The target is a GFA family protein from Nocardia sp. NBC_01388.

Target sequence: MDGKFLSSVLGAQQLRSQVDGGCLCGNIRFSATGAPDFPHLCSCEHCQRLSGAPVMSWVSFPSEGFEWTGPGGEPTWFETFPQICRGFCPSCGSTMASKGDEEGLVGVTMMSLDDHTSLVPERQSFRPNAVPWLPIVGAQD

Starting nanobody, numbered sequentially along the chain: QVQLVESGGGLVQAGGSLRLSCAASGFTGRSYVLYWYRQAPGKEREWVAAIDLGGGHTEYADSVKGRFTISRDNAKNTVYLQMNSLKPEDTAVYYCYVDTSRDYWGQGTQVTVSA

All structures and effects on binding described here come from computational prediction, not laboratory measurement.

## Variant 1

Problem: Is the Arg30Leu/Tyr32Arg/His57Phe variant a poorer binder than its parent, the starting nanobody?

Solution: Yes, it is predicted to be poorer. In the parent, Arg30 in CDR1 forms a salt bridge with target Asp37, Tyr32 has no steady contact, and His57 in CDR2 rests against target Cys44, His46 and Phe126. The variant cannot be placed reliably on the target, so its contacts offer no explanation.

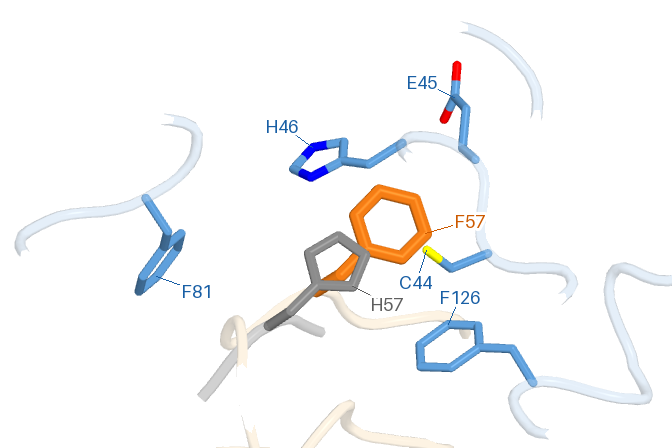
His57Phe, with the old side chain in gray, the new one in orange, and target residues including Cys44, His46 and Phe126 in blue. Each close-up shows one of several predicted models, with close polar atoms joined by dashes; some don't hold up in repeat predictions, and the text doesn't count them.

## Variant 2

Problem: What happens to binding with Gly56Trp/Glu59Phe/Arg102Glu?

Solution: Predicted binding weakens. The parent's Gly56 and Arg102 only graze the target, but Glu59 lies against target Cys44 and Phe126 and hydrogen-bonds to the backbone of target Glu45. A phenylalanine side chain cannot make that bond, a possible cost, although the variant's pose is uncertain.

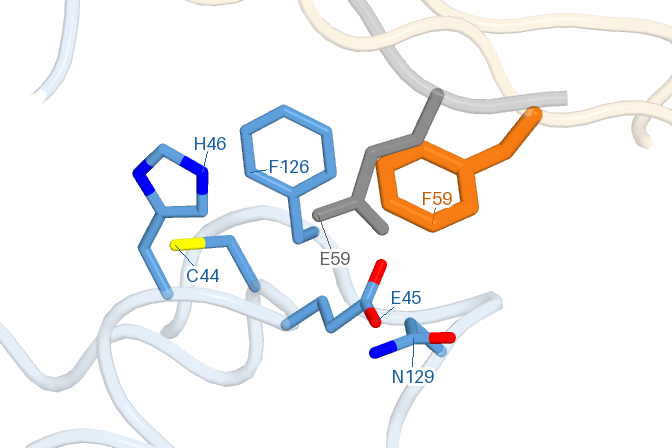
Glu59Phe beside target Cys44, Glu45 and Phe126.

## Variant 3

Problem: Would Arg30Tyr/Ala50Val/Asp103Tyr hurt how this binder sticks to the target?

Solution: Yes, it is predicted to hurt. Neutral tyrosines cannot keep the salt bridges from Arg30 to target Asp37 and from Asp103, in CDR3, to target Arg123. Valine also adds bulk where Ala50 meets target Phe126. With no dependable pose, these remain possible causes.

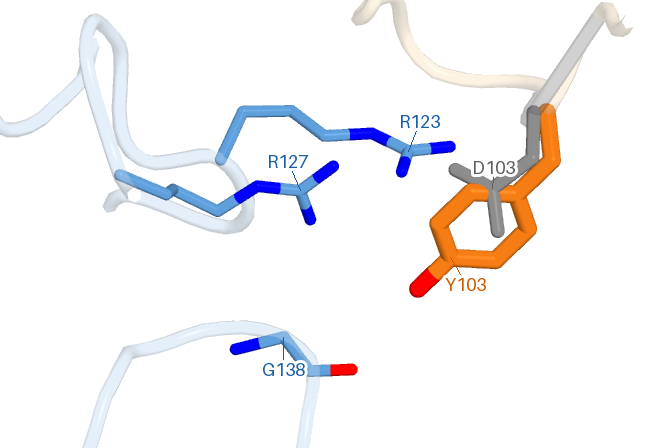
Asp103Tyr laid onto the parent's pose, near target Arg123 and Arg127.

## Variant 4

Problem: Is Ser31Tyr/Tyr35Val/Gly54His a poorer binder than the parent?

Solution: Yes, the prediction is poorer binding. The parent's Ser31 and Gly54 hardly reach the target, whereas Tyr35 contacts target Phe126 and Pro128 and hydrogen-bonds to the Phe126 backbone. Valine has neither the ring nor the hydroxyl, a plausible cause that the uncertain structure cannot confirm.

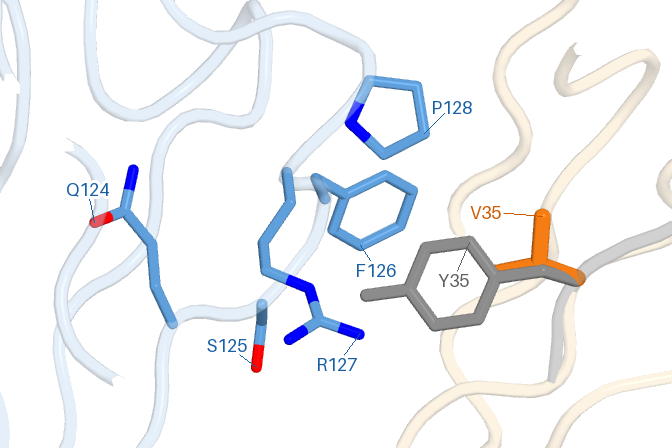
Tyr35Val overlaid on the parent's pose, beside target Phe126 and Pro128.

## Variant 5

Problem: What happens to binding if we go with Gly55Gln/Gly56Ser/Glu59Tyr?

Solution: It is predicted to get far weaker, and no convincing pose emerges. Both CDR2 glycines skim target Phe81 in the parent, so side chains here might crowd the surface or reshape the loop. Tyrosine also replaces the carboxylate that bonds to the backbone of target Glu45.

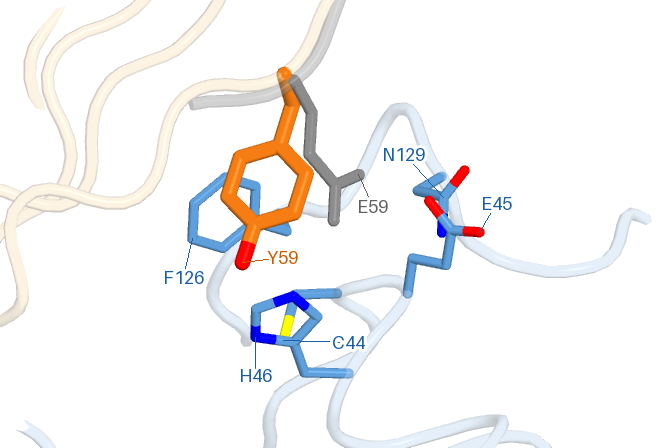
Glu59Tyr laid onto the parent's pose, near target Cys44, Glu45 and Phe126.

## Variant 6

Problem: Would Gly54Arg/Glu59Trp/Thr100Ser hurt binding?

Solution: No, little effect is predicted, and the parent stays. In a shifted pose, Arg54 forms a salt bridge with target Asp101 and meets target Phe81 and Ile84. Trp59 keeps target Phe126 but trades Cys44 and Glu45 for Pro128 and Asn129. Ser100 loses a backbone hydrogen bond to target Arg123, and binder Tyr35 and Ala50 stop packing against target Phe126. Gains and losses appear to cancel.

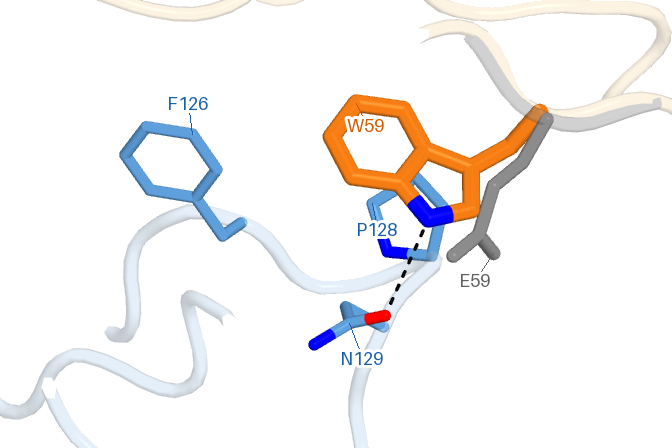
Glu59Trp near target Phe126, Pro128 and Asn129, with the parent laid onto the new pose.

## Variant 7

Problem: Is Arg30Leu/Ser31Arg/Gly55Ser a poorer binder than the parent?

Solution: No, it is predicted to be better, and it becomes the parent. Leu30 gives up the salt bridge to target Asp37 and leans on target Glu102. Arg31 takes over that bridge, packs against target Phe38 and adds a backbone hydrogen bond to target Arg123, where serine made only glancing contacts. Ser55 settles against target Ile84. Moving the arginine probably preserves the charge pairing while adding packing.

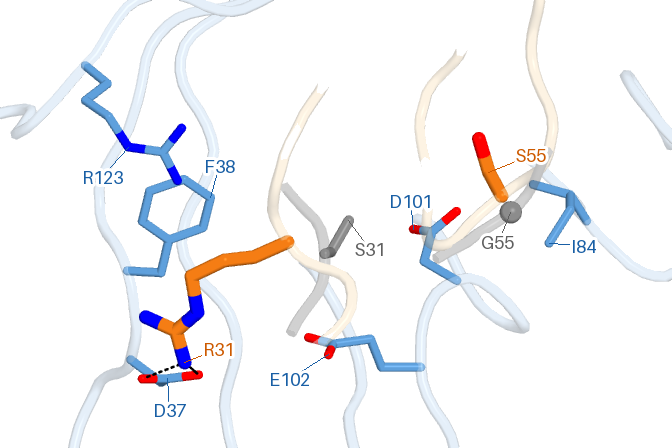
Ser31Arg and Gly55Ser with target Asp37, Phe38, Ile84 and Arg123.

## Variant 8

Problem: What happens to binding with Tyr35Leu/Ala50Pro/Asp99Gln?

Solution: Computed binding gets much weaker. The parent's Tyr35 and Ala50 both contact target Phe126, and Asp99 pairs with target Arg127. Leucine lacks the hydroxyl, proline may distort the backbone, and glutamine has no charge. The variant has no reliable pose to distinguish these possibilities.

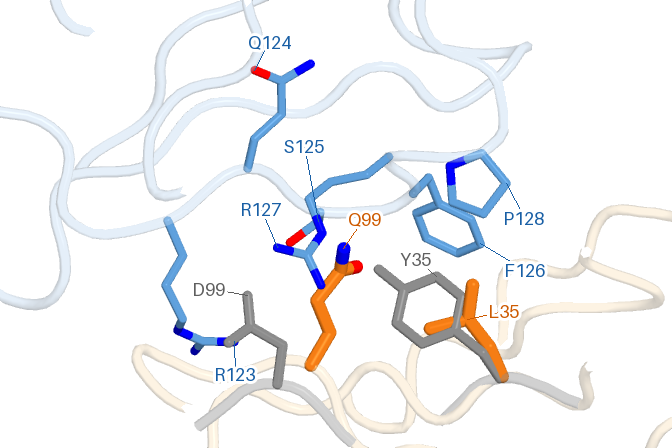
Asp99Gln and Tyr35Leu overlaid on the parent's pose, along target Arg123 to Pro128.

## Variant 9

Problem: Would His57Tyr/Arg102Glu/Asp103Glu hurt the binder's hold on the target?

Solution: No, it is expected to help greatly, and all three mutations carry forward. Tyr57 keeps histidine's contacts with target Cys44, His46 and Phe126, and its larger ring also reaches target Phe81. Before and after, binder position 102 has no steady contact and position 103 only brushes target Arg127. Extra packing and a more negative CDR3 near the target's arginines may both contribute, but neither is tested alone.

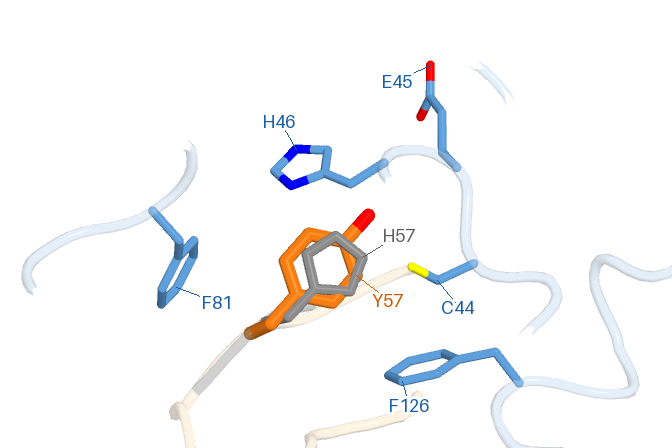
His57Tyr among target Cys44, His46, Phe81 and Phe126.

## Variant 10

Problem: Is Val33Phe/Tyr57Met/Asp99Thr a poorer binder than the parent?

Solution: Yes, it is predicted to be far poorer. Phenylalanine may be too large where Val33 meets target Phe126, methionine removes the Tyr57 ring, and threonine cannot keep Asp99's salt bridge to target Arg127. This reasoning rests on the parent, since the variant's placement is unresolved.

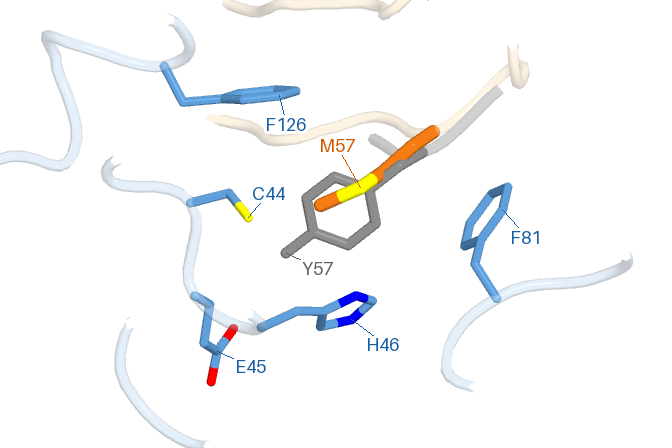
Tyr57Met with target Cys44, His46, Phe81 and Phe126.

## Variant 11

Problem: What happens to binding if we go with Thr58Pro/Thr100Trp/Ser101Thr?

Solution: Predicted binding improves, making this the new parent. Pro58 packs against target Phe81, which threonine only grazed. Trp100 and Thr101 turn faint contacts with target Arg123 into backbone hydrogen bonds, and binder Glu103 gains a salt bridge with target Arg127. In exchange, target Arg123 loses packing from binder Tyr32 and a backbone bond from binder Asp99. The CDR3 gains suggest a better-seated loop more than a role for the tryptophan ring.

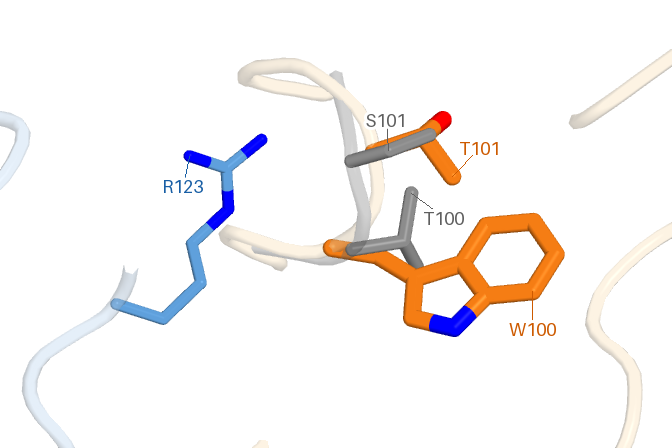
Thr100Trp and Ser101Thr beside target Arg123.

## Variant 12

Problem: Would Leu30Asn/Tyr35Gln/Tyr57Met hurt binding?

Solution: Yes, it is predicted to hurt badly. The parent's Leu30 is marginal at the interface, but Tyr35 and Tyr57 both press against target Phe126. Replacing two rings with flexible chains probably dismantles that packing, though no trustworthy pose is available to show it.

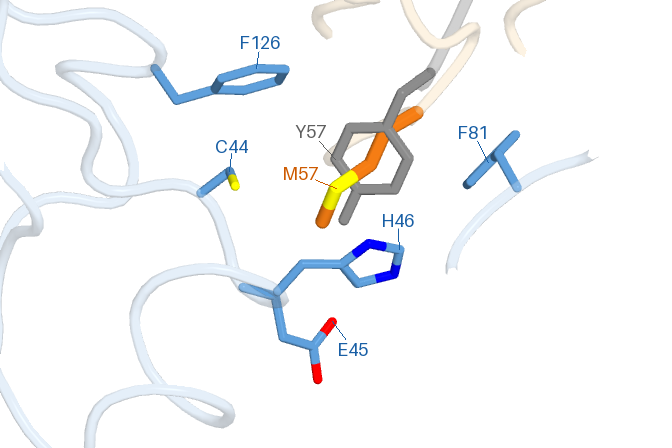
Tyr57Met near target His46, Phe81 and Phe126.

## Variant 13

Problem: Is Gly54Asn/Tyr97Arg/Glu103Asp a poorer binder than the parent?

Solution: Yes, it is modelled as poorer. Tyr97 hydrogen-bonds to target Arg127, whereas Arg97 puts a like charge beside it. Asp103 retains the salt bridge to that arginine, and Asn54 gains a hydrogen bond to the backbone of target Asp101. Repulsion at position 97 is therefore the likeliest cause.

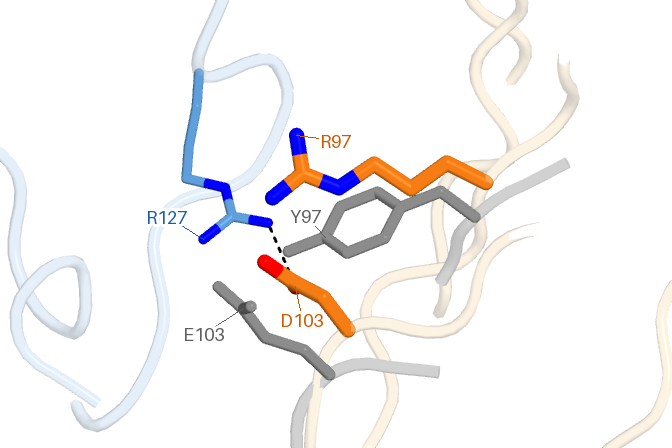
Glu103Asp and Tyr97Arg beside target Arg127.

## Variant 14

Problem: What happens to binding with Tyr35His/Gly54Thr/Glu59Val?

Solution: It is predicted to fall sharply. His35 keeps target Pro128 but loses both packing and hydrogen bonding with target Phe126. Val59 retains target Phe126 but loses Cys44 and Glu45. Binder Tyr97, Trp100 and Thr101 also lose their hydrogen bonds. New contacts, including Thr54 against target Glu102, apparently cannot compensate.

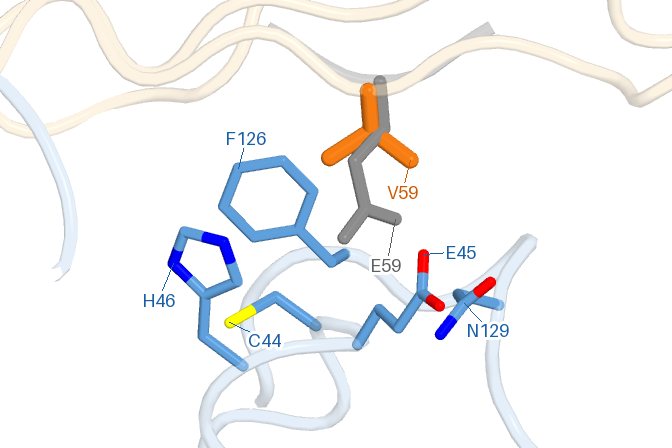
Glu59Val with target Cys44, Glu45 and Phe126.

## Variant 15

Problem: Would Arg31Gly/Glu59Ile/Asp99Gly hurt how the binder sticks?

Solution: Yes, a large loss is expected. In this parent, Arg31 forms salt bridges with target Asp37 and Glu102, lies against target Phe38 and hydrogen-bonds to target Ser60. Gly31 offers only a backbone bond to target Glu102. Gly99 forfeits salt bridges to target Arg123 and Arg127, and Ile59 holds only target Phe126. Losing charge pairs in two loops probably explains much of the drop.

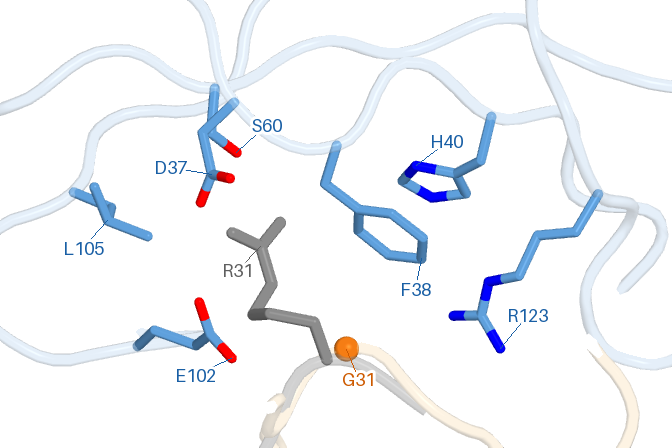
Arg31Gly with target Asp37, Phe38, Ser60 and Glu102.

## Variant 16

Problem: Is Leu30Gln/Arg31Tyr/Tyr35Lys a poorer binder than the parent?

Solution: Yes, much poorer by prediction. Tyr31 lacks the charge that pairs arginine with target Asp37 and Glu102, while Lys35 brings a charge to where a ring met nonpolar target Phe126 and Pro128. Both look like mismatches, but the variant's contacts cannot be established.

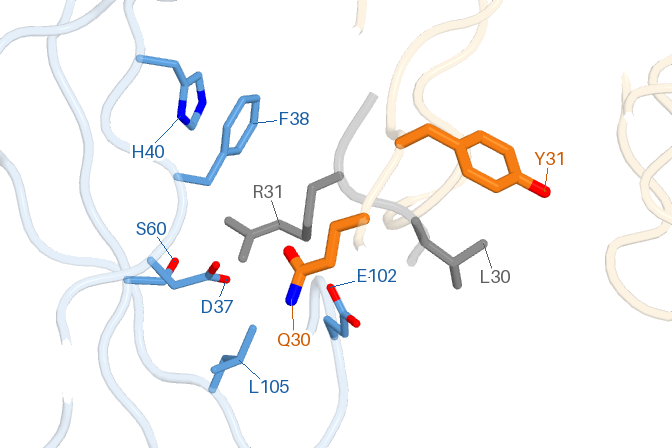
Arg31Tyr and Leu30Gln laid onto the parent's pose, near target Asp37, Phe38 and Glu102.

## Variant 17

Problem: What happens to binding if we go with Leu30Gln/Tyr35Phe/Gly56Pro?

Solution: Modelled binding gets far weaker, and the binder sits differently. Phe35 contacts target Phe126, Pro128 and Asn129 but lacks tyrosine's hydrogen bond. Gln30 bonds backbone to backbone with target Asp101, while Pro56 loses glycine's light touch on target Phe81. The missing hydroxyl, a stiffened CDR2, or both could be responsible.

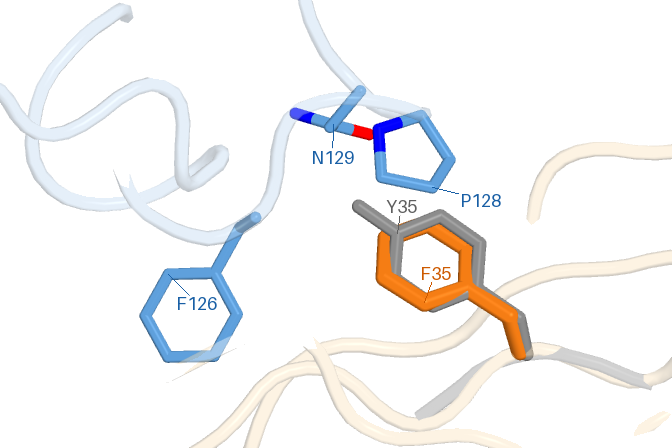
Tyr35Phe near target Phe126, Pro128 and Asn129, with the parent laid onto the new pose.

## Variant 18

Problem: Would Gly54Ala/Ser55Lys/Gly56Tyr hurt binding?

Solution: Yes, it is predicted to hurt severely, and the contacts do not explain why. Lys55 meets target Ile84 as serine does, and Ala54 and Tyr56 still only skim target Asp101 and Phe81, respectively. Perhaps the loop needs backbone angles that favor glycine.

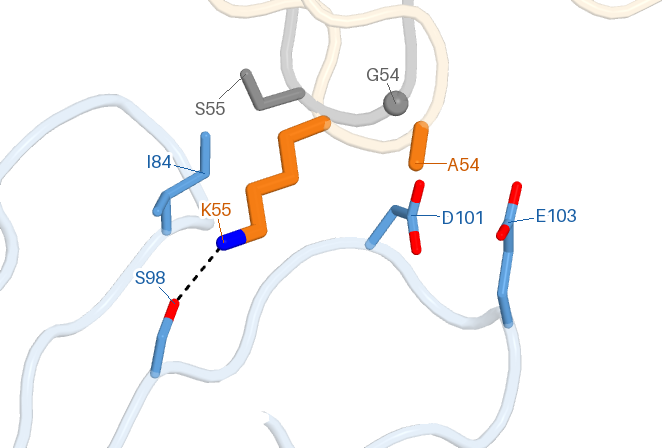
Ser55Lys and Gly54Ala near target Ile84 and Asp101.

## What the target favors

The best design is variant 11, predicted to bind far better than the starting nanobody. It combines Arg30Leu/Ser31Arg/Gly55Ser, His57Tyr/Arg102Glu/Asp103Glu and Thr58Pro/Thr100Trp/Ser101Thr.

Final sequence: QVQLVESGGGLVQAGGSLRLSCAASGFTGLRYVLYWYRQAPGKEREWVAAIDLGSGYPEYADSVKGRFTISRDNAKNTVYLQMNSLKPEDTAVYYCYVDWTEEYWGQGTQVTVSA

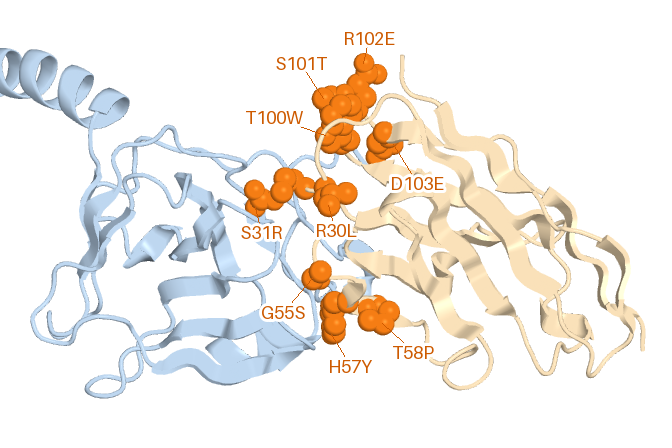
The final complex, with the target in pale blue, the binder in pale orange, and side chains that differ from the start as orange spheres.

Because mutations always come in threes, preferences at single positions are inferences. The predictions favor surrounding target Phe126 with binder Val33, Tyr35, Ala50, Asp52, Tyr57 and Glu59, while framework Trp47 rests on target Pro128. Position 35 appears to need both tyrosine's ring and its hydroxyl, and position 57 suits a tyrosine reaching target Phe81. Every variant replacing binder Glu59 fares worse except the one with tryptophan, which breaks even in a shifted pose. Nearby, compact Ser55 and Pro58 contact target Ile84 and Phe81.

Around this core, the predictions favor complementary charges: Arg31 facing target Asp37 and Glu102, and an acidic CDR3, with Asp99 and Glu103, facing target Arg123 and Arg127. Binder Tyr97 and the backbone at positions 100 and 101 add hydrogen bonds to those arginines.

The changes to avoid, judging by predicted binding, are replacing binder Tyr35 or Gly56, removing the charge at 31 or 99, losing the ring at 57, enlarging 33 or 50, and placing a positive charge at 97.